# Mutating a nanobody against human SPTBN5

The target was human spectrin beta chain, non-erythrocytic 5 (SPTBN5): TPTMEGSLEFKQHLLPGGRQPSSSSWDSCRGNLQGSSLSLFLDERMAAEKVASIALLDLTGARCERLRGRHGRKHTFSLRLTSGAEILFAAPSEEQAESWWRALGSTAA

The starting nanobody, numbered sequentially along its chain, was: DVQLVESGGGLVQPGGSLRLSCAASGFTFRIYAVGWFRQAPGKEREFIGAITWSGGNTYYAVSEKGRFTISRDNSKNTLYLQMNSLRPEDTAVYYCAAKSGFTFDLPSEYDYWGQGTLVTVSS

Modelled complex:
Amino acid sequence: TPTMEGSLEFKQHLLPGGRQPSSSSWDSCRGNLQGSSLSLFLDERMAAEKVASIALLDLTGARCERLRGRHGRKHTFSLRLTSGAEILFAAPSEEQAESWWRALGSTAA
Amino acid sequence: DVQLVESGGGLVQPGGSLRLSCAASGFTFRIYAVGWFRQAPGKEREFIGAITWSGGNTYYAVSEKGRFTISRDNSKNTLYLQMNSLRPEDTAVYYCAAKSGFTFDLPSEYDYWGQGTLVTVSS
């Protein structure tokens, strides 16, 4: 049973090792959190059909922080992975951003 | 069957430019991050750079100093590498590769690989 799922936008903020990307922009996805894994799919159809995800993130040891909007989005939070990579996420509403933050925070611990 | 096929390699003089292409087939190209690597004789495969699904995020090896530009055209299932100001040290077999997920600079993380195209920079 998934702990959380829904539409998100995301953006790679830091690469593994904490390196800066040469450029970045927001992409859309459907997120699915199960256990300590966050799967990102291109859309709801691919998520529902369990078609190959565009990303699978291991949240073991990760840190999740709520943000006050960043990079042109309002309802944002970040995931800092143990690799040093950091991904920014934006939810459609502040309520959903809070829900993601709580779910990811409890999983990351 | 999954295929990645590089083209555009050849002999070029120092200071010159070359544009490599990588044609993809047999998989859903737009959901994969794609990257370029190269391997000179006797050396380890070296990361050049990668570009994400929508083409909005690009990542380059620190050593490339803006000489190379990666792009993709999802409508044509094609990845490109524009190489400028070429040097003899750029001589290598150039590979394209595709993966899911975020770790872009480790060859072991890539699912599919092309056979390579040789670039020779010689004066």

All structures and binding effects described here were computed rather than measured.

1. The first mutant, R30S/S54R, was predicted to be probably deleterious, so the starting sequence remained the working design. Originally, R30 in CDR1 lay against target L42, and S54 in CDR2 hydrogen-bonded to target D27. The mutant could not be placed reliably on the target, leaving no new contacts to interpret and no way to single out either mutation.

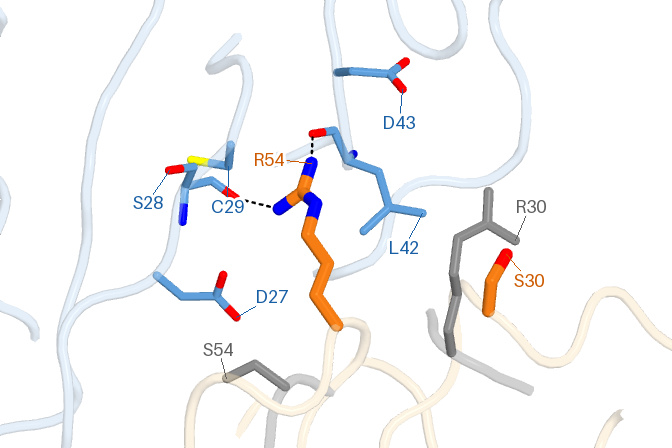
R30S/S54R near target D27 and L42, with old side chains in gray, new ones in orange and target residues in blue. Throughout, dashed lines are the polar contacts of just the one model drawn; the text counts only contacts that most of the models share.

2. T103V/F104W, in CDR3, was predicted to stabilize the complex and became the working design. Binder position 103 traded packing against target P16 for a backbone hydrogen bond to target Q12. Where F104 had only grazed the target, W104 rested on its L15, P16 and A85. The larger ring plausibly covered this nonpolar patch better, although the two mutations were not tested separately.

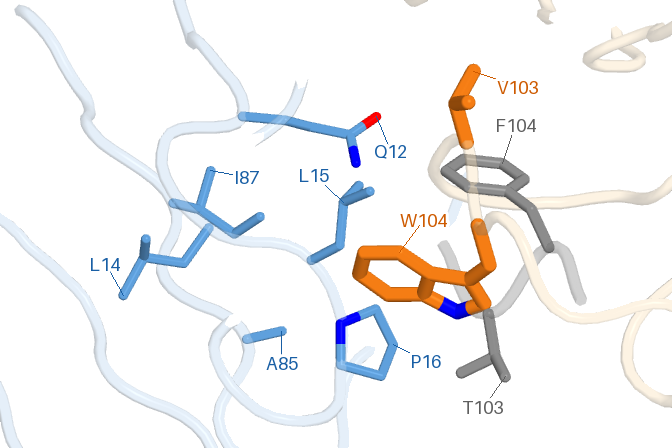
T103V/F104W with target Q12, L15, P16 and A85.

3. With I31S in CDR1, the modelled interaction probably got weaker, and the mutation was dropped. Isoleucine had packed against target A52 and I54, whereas serine hardly reached them. A short polar side chain seemed a poor substitute beside these hydrophobic residues.

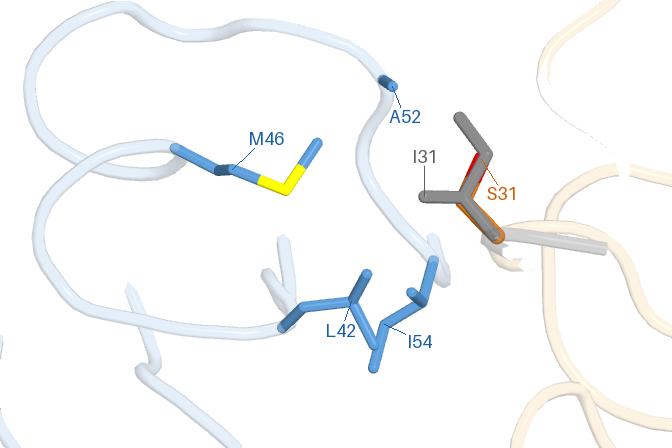
I31S with target L42, M46, A52 and I54.

4. D105E, in CDR3, was predicted to be beneficial and was carried forward. Both acids formed a salt bridge with target R19, though glutamate gave up aspartate's contact with target L15. Binder G56 and T58 also gained backbone-to-backbone hydrogen bonds with target S25 and S23, respectively. The extra methylene may have preserved the charge pair while letting CDR2 settle more comfortably.

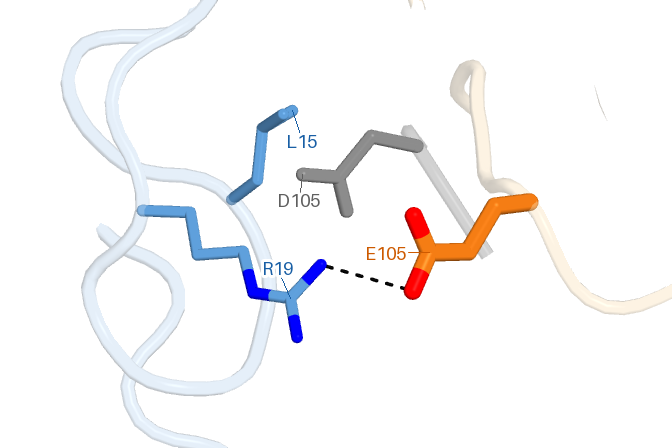
D105E beside target L15 and R19.

5. A33G/S54R was predicted to destabilize the complex greatly and was rejected. In CDR2, R54 replaced serine's hydrogen bond to target D27 with a salt bridge and also reached target S28 and L42, but the two backbone bonds just gained disappeared. Binder position 33, in CDR1, made no lasting target contact before or after. Glycine may have loosened that loop, or arginine may have displaced CDR2; this mutant could not distinguish the two.

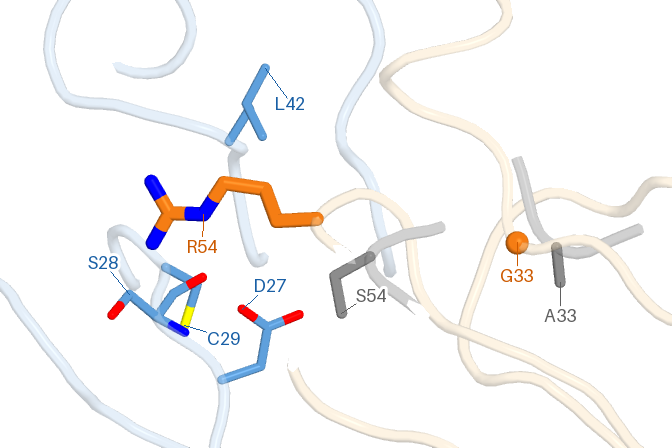
A33G/S54R with target D27, S28, C29 and L42.

6. The modelled interaction got much weaker with G101S in CDR3, so glycine stayed. The backbone of binder G101 had hydrogen-bonded to that of target I54, and the mutant yielded no trustworthy bound structure. That close approach may require a conformation, or a tight space, that suits a residue without a side chain.

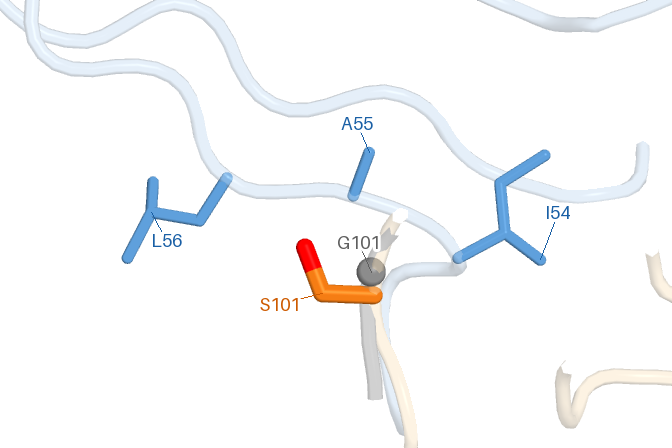
G101S near target I54, A55 and L56.

7. F27R, in CDR1, was predicted to be deleterious and was not kept. Phenylalanine had made no consistent target contact, and arginine merely brushed target E49. Meanwhile, binder I31 lost its packing against target L42, and binder W53 lost target F10 and I54. The phenylalanine perhaps supported the binding loops from within the nanobody.

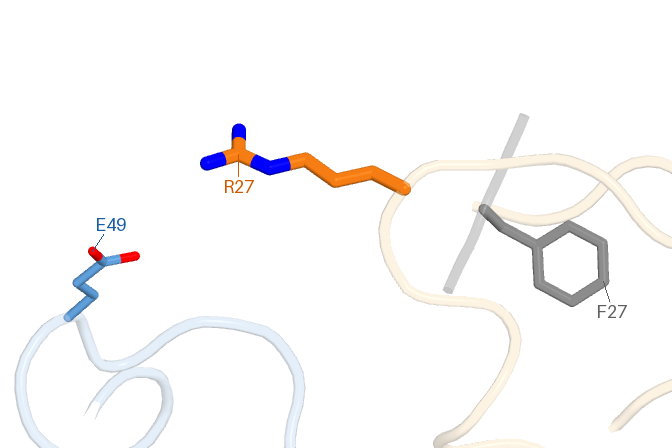
F27R near target E49, with the old binder laid onto the new pose.

8. N57T, in CDR2, made the modelled interaction stronger and entered the working design. Threonine kept asparagine's hydrogen bond to target S24 and packed against target P21. Its pairing of a hydroxyl with a methyl group likely suited a site offering both a serine and a proline ring.

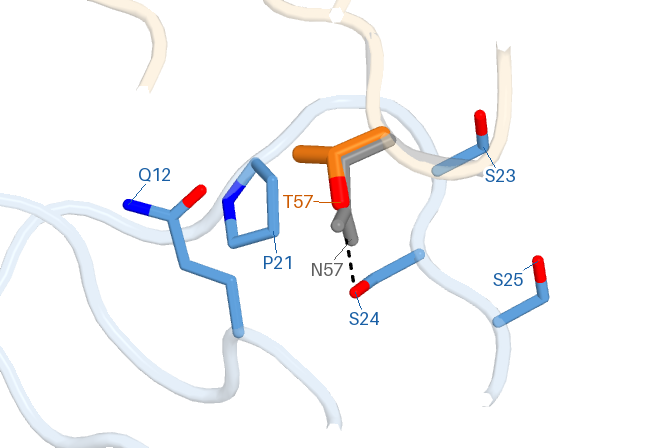
N57T with target Q12, P21 and S24.

9. I31S/S54R/V103S was predicted to destabilize the complex and was set aside. Binder I31 had contacted target L42, M46, A52 and I54; serine retained only A52, adding a hydrogen bond to its backbone. Binder R54 again formed a salt bridge with target D27. Binder S103 packed against target P16, which valine had not, while binder W104 lost that contact. The new polar bonds apparently did not repay the lost hydrophobic packing.

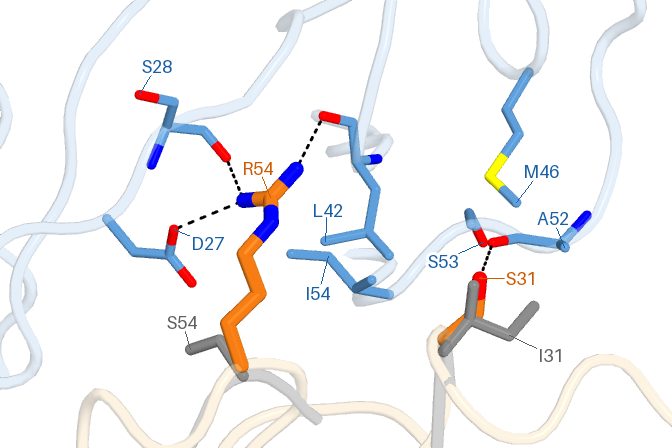
I31S/S54R with target D27, L42, M46, A52 and I54.

10. I31S/A50G/S108T was predicted to be strongly deleterious, leaving the working design unchanged. Binder S31 again held only target A52 out of isoleucine's four partners. Neither position 50 in CDR2 nor position 108 in CDR3 engaged the target steadily, before or after. Glycine might have weakened the nanobody's internal packing, but the contacts did not explain the size of the loss.

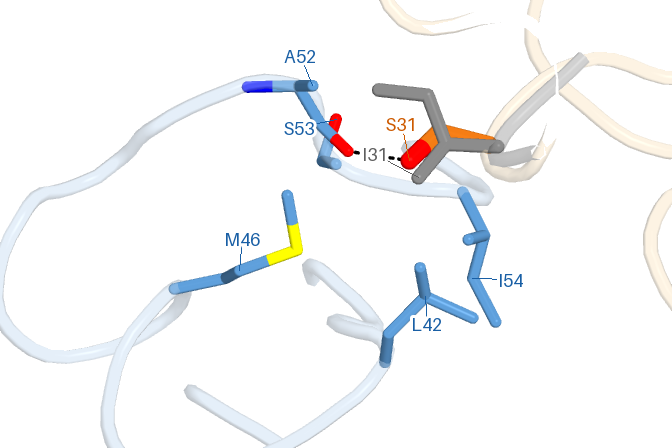
The I31S site with target L42, M46, A52 and I54.

11. I31S alone, now in the design carrying E105 and T57, weakened the modelled interaction and was discarded. Serine's hydrogen bond to the backbone of target A52 seemed insufficient to replace isoleucine's broad nonpolar contact. Because this loss was smaller than the previous one, A50G, S108T or both had likely added a cost of their own.

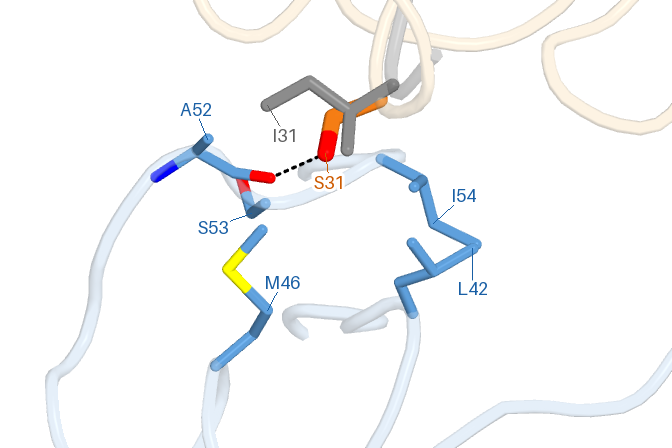
I31S beside target L42, M46, A52, S53 and I54.

12. I31S/S100T was predicted to destabilize the complex and was not adopted. Binder S31 only skimmed the patch that isoleucine had covered, while position 100 in CDR3 stayed at the fringe of target I54 with either side chain. Binder F102 also lost packing against target F10 and A55. The outcome resembled that of I31S alone, with no sign of rescue by threonine.

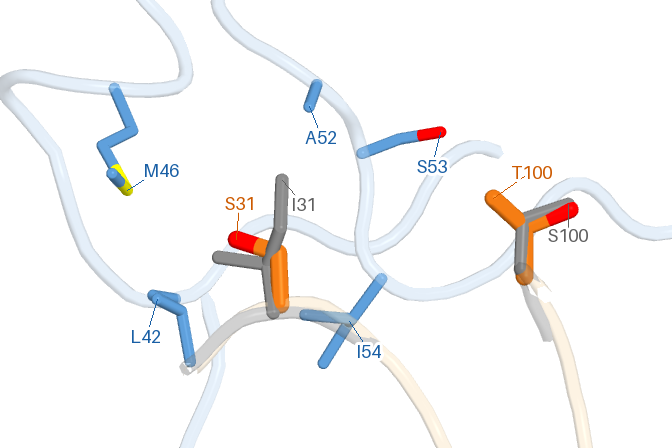
I31S/S100T with target L42, M46, A52 and I54.

13. W53Y, in CDR2, was predicted to be slightly beneficial and joined the working design. Tyrosine preserved tryptophan's packing against target F10 and I54, added target D27 and L42, and hydrogen-bonded to the backbone of target S28. A ring tipped with a hydroxyl appeared to suit this boundary between nonpolar and polar surface, although binder T58 lost a hydrogen bond to the backbone of target S23.

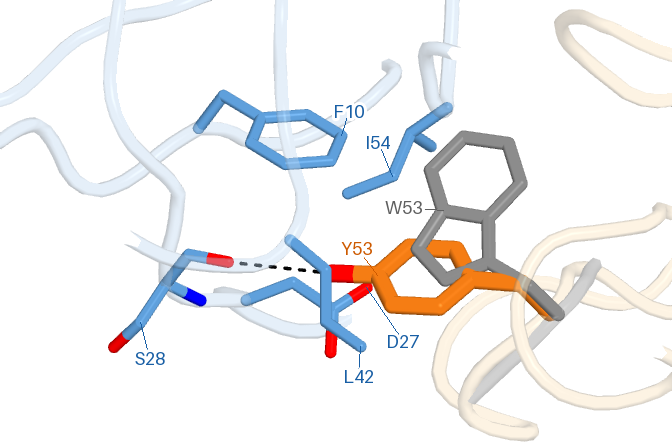
W53Y with target F10, D27, S28, L42 and I54.

14. Y53W/S54R/S100T was predicted to be about neutral, and the working design was retained. Restoring tryptophan removed tyrosine's extra contacts, but binder R54 took over the hydrogen bond to the backbone of target S28 and formed a salt bridge with target D27. Binder T100, like serine, scarcely met target I54. Gains and losses may have cancelled, suggesting that arginine at position 54 was tolerable in some settings.

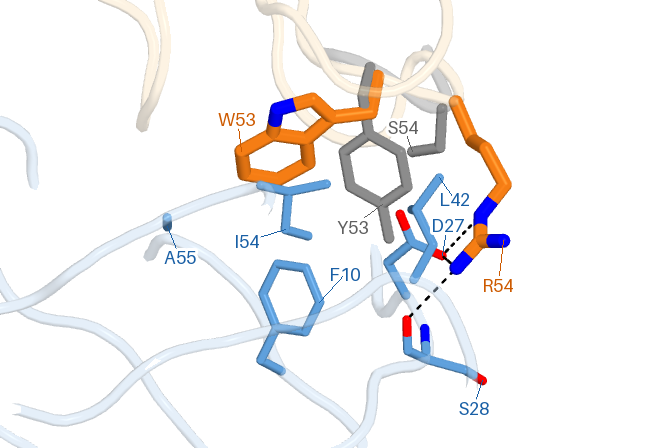
Y53W/S54R with target F10, D27, S28 and I54.

The best design overall was mutant 13, carrying W53Y/N57T/T103V/F104W/D105E. Its interface was confidently predicted, and its modelled interaction was much stronger than that of the starting nanobody.

Its sequence was: DVQLVESGGGLVQPGGSLRLSCAASGFTFRIYAVGWFRQAPGKEREFIGAITYSGGTTYYAVSEKGRFTISRDNSKNTLYLQMNSLRPEDTAVYYCAAKSGFVWELPSEYDYWGQGTLVTVSS

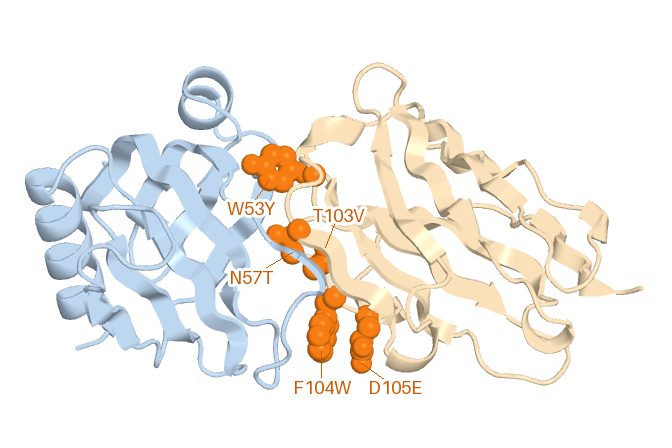
The whole final complex, with the target in pale blue, the binder in pale orange and side chains that differ from the start as orange spheres.

Against this target, the predictions favored hydrophobic packing bordered by hydrogen bonds. In CDR1, that meant a sizeable nonpolar residue, I31, against target L42 and A52. In CDR2, they favored the aromatic Y53 over target F10 and I54, with small hydroxyl-bearing residues alongside: S54 facing target D27, and T57 and T58 following target P21 to S24. In CDR3, they favored G101 against the backbone of target I54, the ring of F102 among target F10, A55, L57 and I87, the large W104 (introduced with V103) on target L15 and P16, and the longer acid E105 opposite target R19.

The predictions argued against serine at binder position 31 or 101 and arginine at 27. Both mutants that replaced a noncontacting alanine with glycine were predicted to be strongly deleterious, though neither glycine was tested alone. Arginine at binder position 54 could add a salt bridge, yet no mutant containing it was predicted to improve on the working design.